How does a helical binder grip a surface where exposed aromatic rings and leucines sit among many glutamates? Greasy patches want cover, while charged groups want water or an opposite charge. That is the problem posed by this site on a HicB family protein from Flavobacteriaceae.

The target sequence: MKNITIIIERSNDFYWAYAENIEGLSAGGETVQEVKEGVLEAIALQKELGNFPYTDYQLTYKYDTESLLQYFKGVISNPAFERITGINQKLIHQYAVGLKKPRSAQRQKIQEGLHKLGEELLSVQL

The starting design, a 69-residue minibinder: DSREMIEELKREIAEYRADFKRKAEEVAGEPDAEEKEEEIKEKFGKMYEDIQAAMTATMKAMKAEERRQ

Predicted structure:
Amino acid sequence: MKNITIIIERSNDFYWAYAENIEGLSAGGETVQEVKEGVLEAIALQKELGNFPYTDYQLTYKYDTESLLQYFKGVISNPAFERITGINQKLIHQYAVGLKKPRSAQRQKIQEGLHKLGEELLSVQL
Amino acid sequence: DSREMIEELKREIAEYRADFKRKAEEVAGEPDAEEKEEEIKEKFGKMYEDIQAAMTATMKAMKAEERRQ
Repeated sequence: MKNITIIIERSNDFYWAYAENIEGLSAGGETVQEVKEGVLEAIALQKELGNFPYTDYQLTYKYDTESLLQYFKGVISNPAFERITGINQKLIHQYAVGLKKPRSAQRQKIQEGLHKLGEELLSVQL
Repeated sequence: DSREMIEELKREIAEYRADFKRKAEEVAGEPDAEEKEEEIKEKFGKMYEDIQAAMTATMKAMKAEERRQ
């Protein structure tokens, strides 16, 4: 089974996705669901053209960490990001501007911090 | 503006795909239909590649503009 990793880039009001190792397999949209549907449509089109050689494959979606952190700089301060992730705020900045690339353990800390914040946000009642 | 360019390119892909299917159906009953269909598919595939490249370039330009702000 071929695993195809789709990288999702987060912009201010837009999502863009592309396959890491398949040229021309990309999609854009205003929501993640729209982008995922676009990727499936792009694959269907490539199959129709005879340009998609995989018959037994799965898709894995992963956010691009740099674009995600850059997007959140307008929403979450670096000190607040440090509090929710445990990652030094200078290092968070370096990830956001592409000076360093986080390894698996740091990516997990970022994801867990964002998920915990999301759970807290969803519990808010006004 | 760049978002409008992306949406226009997506519309162009849909229009070309529909045209490709229509032309492929038109030649289906002809002698050498399989060969003619492959030629139509190759032309559409080239067009699709060009549009995808333009869309990717536009998306990269959007990303670069956002980073300057």

All structures and binding outcomes here are computed, not measured. The binder's first helix reaches the target's Phe14, Leu45 and Glu48, and its second meets the target's Leu49, Ser26, Trp16 and Glu9. Each mutant alters the binder and is compared with the incumbent, the best design so far.

Would Gln52Asp, in the second helix, disrupt binding to the target?

Result: No, it enhances predicted binding and becomes the incumbent. Gln52 hydrogen-bonds to the target's Ser26. The shorter aspartate keeps that bond and also rests against the target's Gly24, while the binder's Tyr48 gains a hydrogen bond to that glycine's backbone. A shorter side chain may let the helix settle closer to this loop.

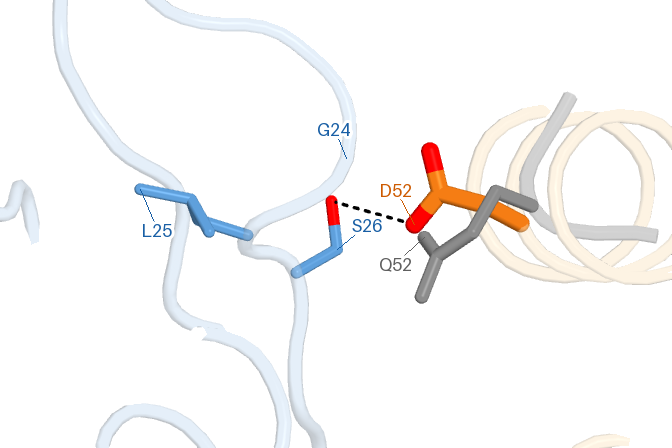
Gln52Asp beside the target's Gly24, Leu25 and Ser26, with the old side chain gray, the new one orange and target residues blue. Each close-up shows one of several predicted models, with close polar atoms joined by dashes; the text follows the consensus of the predictions, so the two can differ.

Is Arg17Glu, in the first helix, bad news for binding?

Result: Yes, predicted binding suffers badly, and the incumbent stays. Arg17 lies against the target's Leu45 and forms a salt bridge with its Glu48. The mutant has no reliable bound pose to inspect, but a negative charge near the target's Glu48 and Glu41 is plausibly repelled.

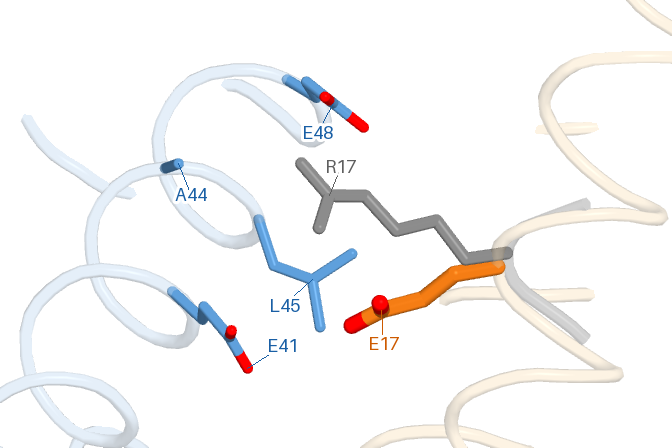
Arg17Glu laid onto the earlier design's pose, near the target's Glu41, Leu45 and Glu48.

Does the mutant carrying Asp52Glu and Glu66Lys hold the target more tightly?

Result: Seemingly not; its predicted grip loosens sharply, and both changes are dropped. In the incumbent, Asp52 fits against the target's Gly24 and Ser26, and the binder's Glu66 meets the target's Ser11 and Asn12. The model cannot place the mutant with confidence. Either the longer acid or the reversed charge could be responsible.

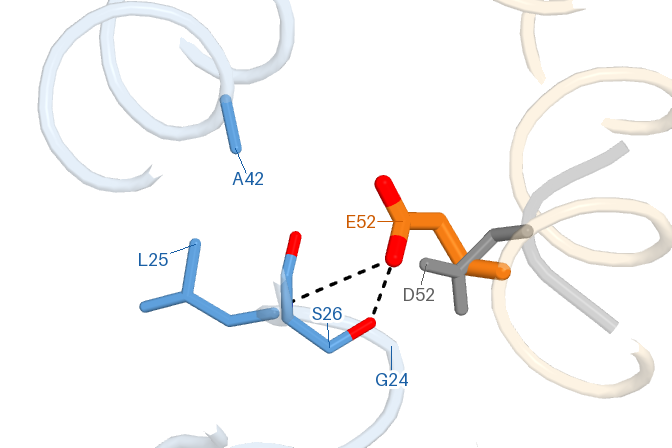
Asp52Glu near the target's Gly24, Leu25 and Ser26.

How does the mutant with Phe44Trp and Arg67Leu fare against the incumbent?

Result: It fares far worse in the prediction and is set aside. Phe44 covers the target's Leu45 and Leu49, whereas the bulkier tryptophan reaches only Leu49. At the end of the same helix, leucine gives up Arg67's salt bridge to the target's Glu66 and only grazes its Gln70. Neither change can be blamed alone.

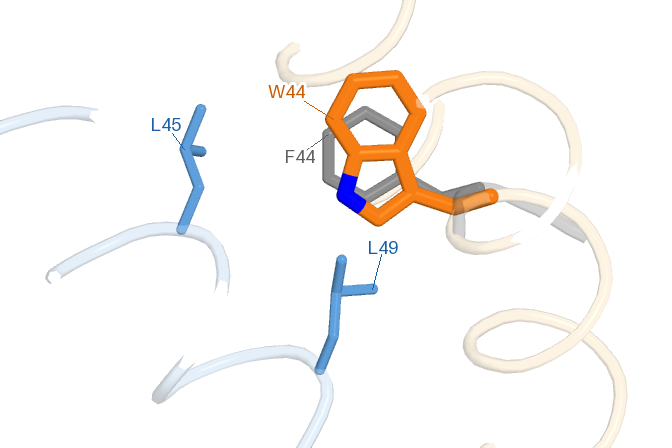
Phe44Trp beside the target's Leu45 and Leu49.

Does Glu37Met, in the second helix, outperform the incumbent at binding?

Result: Yes, it is predicted to outperform, and it takes over. Neither side chain makes a lasting contact with the target, so local contacts do not explain the gain. Elsewhere, the binder's Phe20 meets the target's Leu49, Thr56 and Lys60 reach the target's Trp16, and Phe44 leaves both target leucines. The effect may be indirect, through how the helices sit.

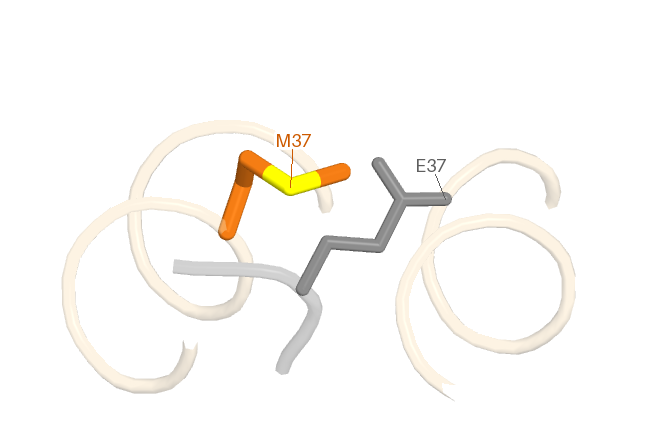
Glu37Met, with no target residue close enough to draw.

Would Glu7Thr together with Lys10Ile disrupt binding?

Result: Yes, modelled binding is severely disrupted, and neither change is kept. Threonine removes a like charge from beside the target's Glu34, but isoleucine gives up Lys10's salt bridge to that same residue and leans on the target's Gly28. The pose shifts, and the binder's Arg3 loses its bridge to the target's Glu30. These lost charge pairs are a plausible cause, though the two changes are not separated.

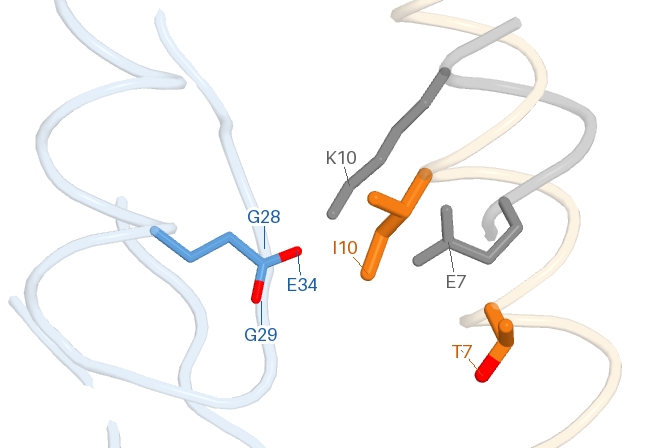
Lys10Ile and Glu7Thr near the target's Gly28, Gly29 and Glu34.

Is the pairing of Tyr16Leu with Met59Arg bad news for binding?

Result: No, good news: predicted binding rises, and this mutant becomes the incumbent. The binder's Tyr16 has no steady partner, whereas leucine packs against the target's Leu45. Met59 lies on the target's Trp16, Ala27 and Gly28; arginine keeps Trp16, reaches the target's Tyr18 and forms a salt bridge with its Glu9. A long chain with a positive tip suits rings bordered by an acid, although either change may supply the gain.

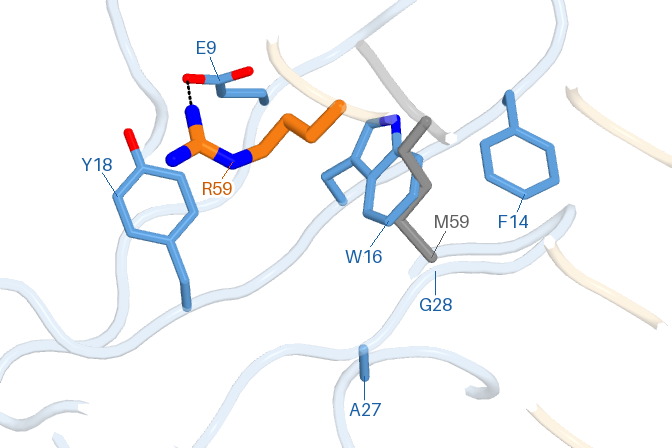
Met59Arg among the target's Glu9, Phe14, Trp16 and Tyr18.

Does Met5Arg, early in the first helix, tighten the hold on the target?

Result: Seemingly not; the predicted grip stays similar, and the incumbent stands. Neither residue steadily touches the target, so the added positive charge appears to have no partner.

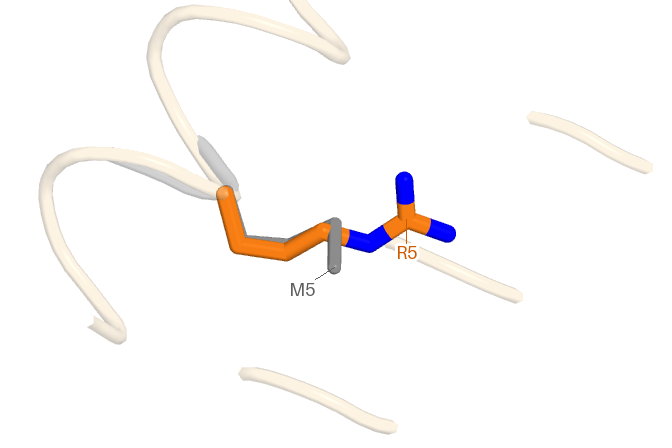
Met5Arg, with no target residue near enough to show.

How does Ile6Ala fare against the incumbent?

Result: It fares about equally in the model and is not adopted. Alanine still touches the target's Phe14 and Trp16, as isoleucine does, suggesting that a methyl group is enough here. The binder's Arg3 gains contact with Phe14, while Lys10 loses a hydrogen bond to the backbone of the target's Gly28.

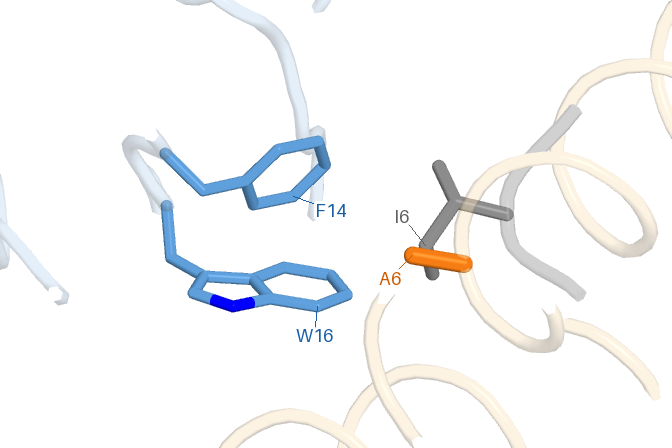
Ile6Ala against the target's Phe14 and Trp16.

Does Glu66Ala, near the binder's tail, outperform the incumbent?

Result: No, they are predicted to perform alike, so the incumbent remains. The glutamate hydrogen-bonds to the target's Ser11 and the backbone of its Asn12. Alanine loses both bonds, and its own backbone bonds to the target's Gln70. Such polar contacts may be worth little because water can satisfy the same groups.

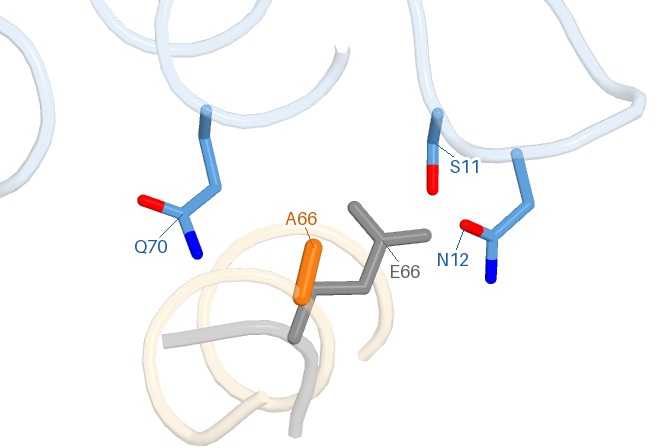
Glu66Ala near the target's Ser11, Asn12 and Gln70.

Would Glu38Gln, in the second helix, disrupt binding?

Result: No, predicted binding looks undisturbed, and the change is not kept. Neither the acid nor the amide has a steady target contact. Set beside Glu37Met, this suggests that simply removing a negative charge from this stretch is not enough to help.

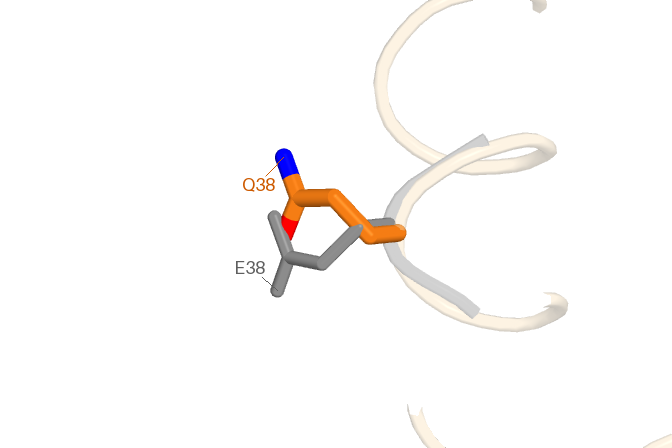
Glu38Gln, with no target residue within drawing range.

Are Phe20Ile and Thr56Val together bad news for binding?

Result: No, the prediction is neutral, and the incumbent holds. Phe20 lies against the target's Glu48 and Leu49, and the smaller isoleucine retains only Leu49. Position 56 just brushes the target's Ser26 as either threonine or valine. The binder's Tyr48 picks up contact with Leu49, perhaps offsetting small losses elsewhere.

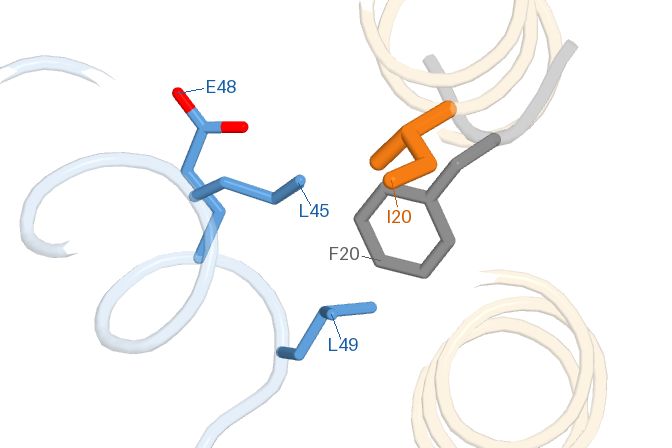
Phe20Ile beside the target's Leu45, Glu48 and Leu49.

Does Arg17Lys hold on to the target more tightly?

Result: Seemingly not; the computed grip stays similar, and arginine remains. Lysine keeps the packing against the target's Leu45 but loses the salt bridge to its Glu48. That bridge therefore looks dispensable, and its loss alone is unlikely to explain the Arg17Glu outcome.

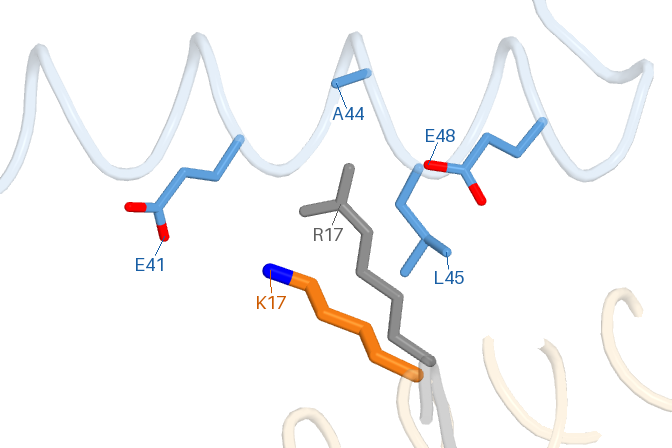
Arg17Lys near the target's Glu41, Leu45 and Glu48.

How does Lys41Leu, in the second helix, compare with the incumbent?

Result: It is predicted to fare about equally and is left out. Both side chains rest on the target's Leu49. Lysine's hydrocarbon stem probably already provides what a leucine offers there.

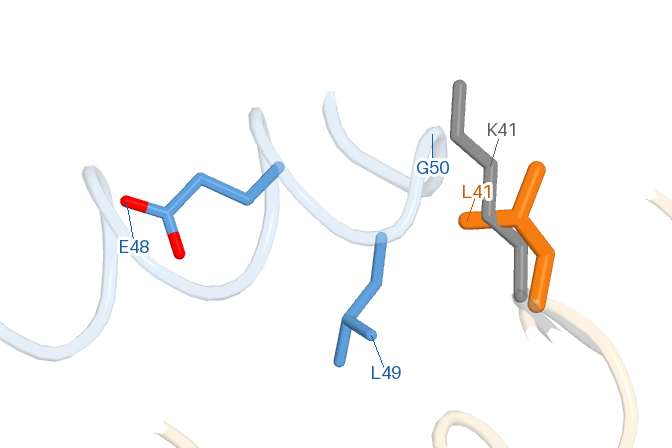
Lys41Leu beside the target's Glu48, Leu49 and Gly50.

Does Arg59Ile outperform the incumbent at binding?

Result: No, it underperforms in the prediction, so arginine stays. Isoleucine touches the target's Phe14 and Trp16, but gives up the contact with its Tyr18 and the salt bridge to its Glu9. The binder's Asp52 also loses a hydrogen bond to the backbone of the target's Gly24. Position 59 seems to benefit from reach and charge that a short, branched hydrocarbon cannot supply.

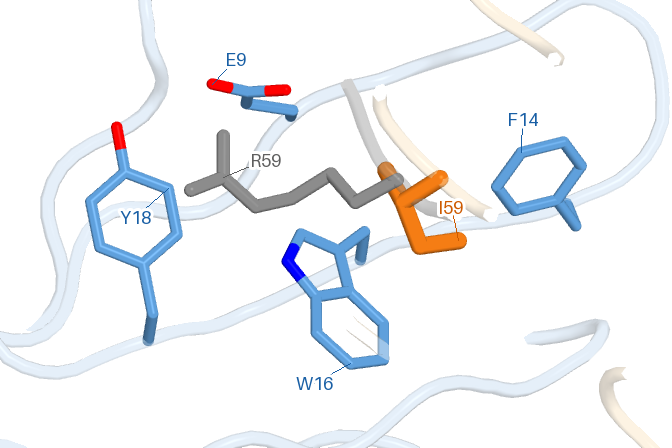
Arg59Ile among the target's Glu9, Phe14, Trp16 and Tyr18.

Would Ile6Ala and Glu66Ala, made together, disrupt binding?

Result: No, they enhance predicted binding and give a new incumbent, although each is neutral alone. Ala6 keeps isoleucine's contacts with the target's Phe14 and Trp16. Ala66 rests on the target's Ser11 without glutamate's hydrogen bonds. The contacts do not clearly explain the gain; two small benefits may add up, since alanine favors helices and is easy to fit.

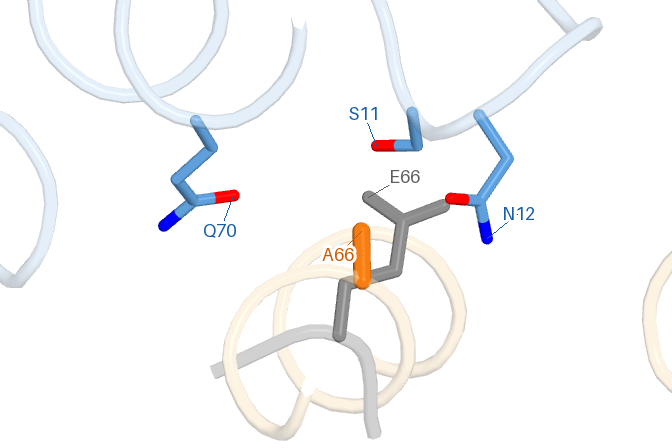
Glu66Ala, as part of the double mutant, near the target's Ser11, Asn12 and Gln70.

Is Arg17Val bad news for binding?

Result: No, the model finds it neutral, and the incumbent is unchanged. Valine packs on the target's Leu45 with no salt bridge to its Glu48. Since arginine, lysine and valine all serve, the trouble with glutamate here is probably its negative charge.

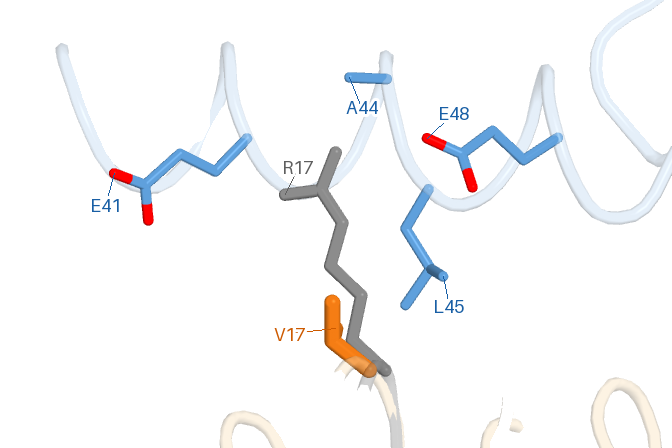
Arg17Val near the target's Glu41, Leu45 and Glu48.

Does Glu7Asp give a tighter hold on the target?

Result: Seemingly not; the predicted grip is much the same, and the change is passed over. The binder's Glu7 sits near a like charge, the target's Glu30, while the shorter aspartate merely skims the target's Phe14. The binder's Arg17 also trades the target's Leu45 and Glu48 for a bridge to its Glu41. Any relief from repulsion appears small or offset.

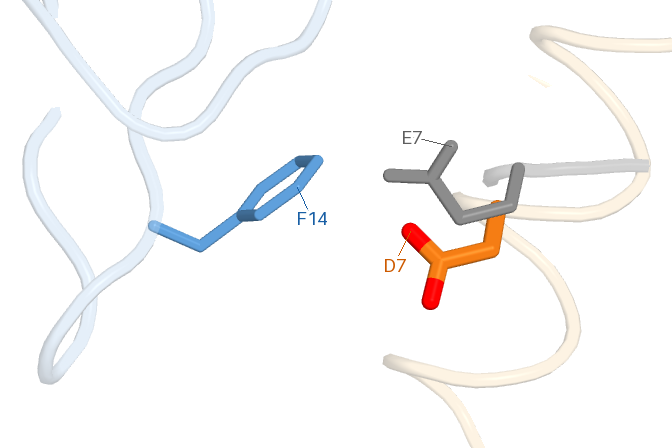
Glu7Asp beside the target's Phe14.

How does Ile13Glu, in the first helix, fare against the incumbent?

Result: It fares about equally in the prediction and is not carried forward. Isoleucine only grazes the target's Leu45, and glutamate only grazes its Ala42. The binder's Arg17 loses its contacts with the target's Leu45 and Glu48 at no evident cost. An acid seems tolerable at this lightly engaged position.

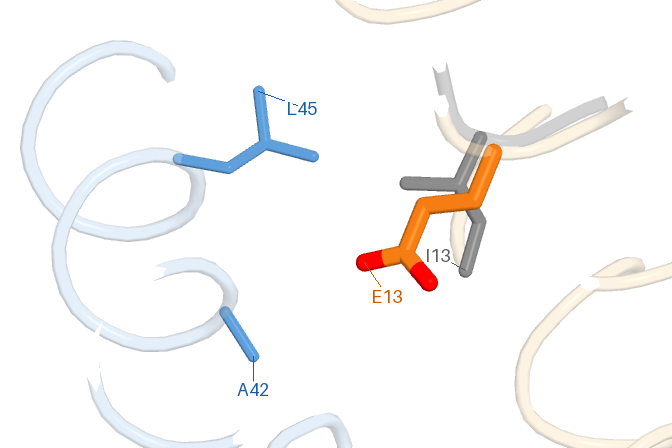
Ile13Glu near the target's Ala42 and Leu45.

The best design overall carries Ile6Ala, Tyr16Leu, Glu37Met, Gln52Asp, Met59Arg and Glu66Ala. It is predicted to bind far better than the start, with a confidently modelled interface.

Its sequence: DSREMAEELKREIAELRADFKRKAEEVAGEPDAEEKMEEIKEKFGKMYEDIDAAMTATRKAMKAEARRQ

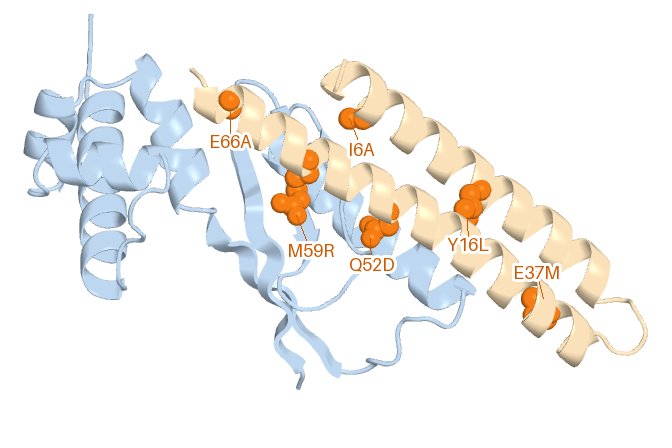
The final complex, with the target pale blue, the binder pale orange and the side chains that differ from the start shown as orange spheres.

What, then, does this target want? The predictions favor cover for two greasy patches. The target's Phe14 and Trp16 are covered by the binder's Ala6, Met55, Thr58, Arg59 and Met62, with position 59 best served by a long, positive side chain that also reaches the target's Glu9. The target's Leu45 and Leu49 take hydrocarbon from binder positions 16, 17, 20, 41 and 48, and several shapes serve at 17, 20 and 41. Between the patches, a short aspartate at 52 and a tyrosine at 48 hydrogen-bond to the target's Gly24 to Ser26 loop.

At the edges, the modelled interface pairs the binder's Arg3, Lys10, Lys63 and Arg67 with target acids. The predictions also favor alanines at 6 and 66 together, and methionine at 37 despite its lack of contact. They argue against glutamate at 17 and isoleucine at 59. Three pairs also fare poorly, with the blame unresolved: Asp52Glu with Glu66Lys, Phe44Trp with Arg67Leu, and Glu7Thr with Lys10Ile.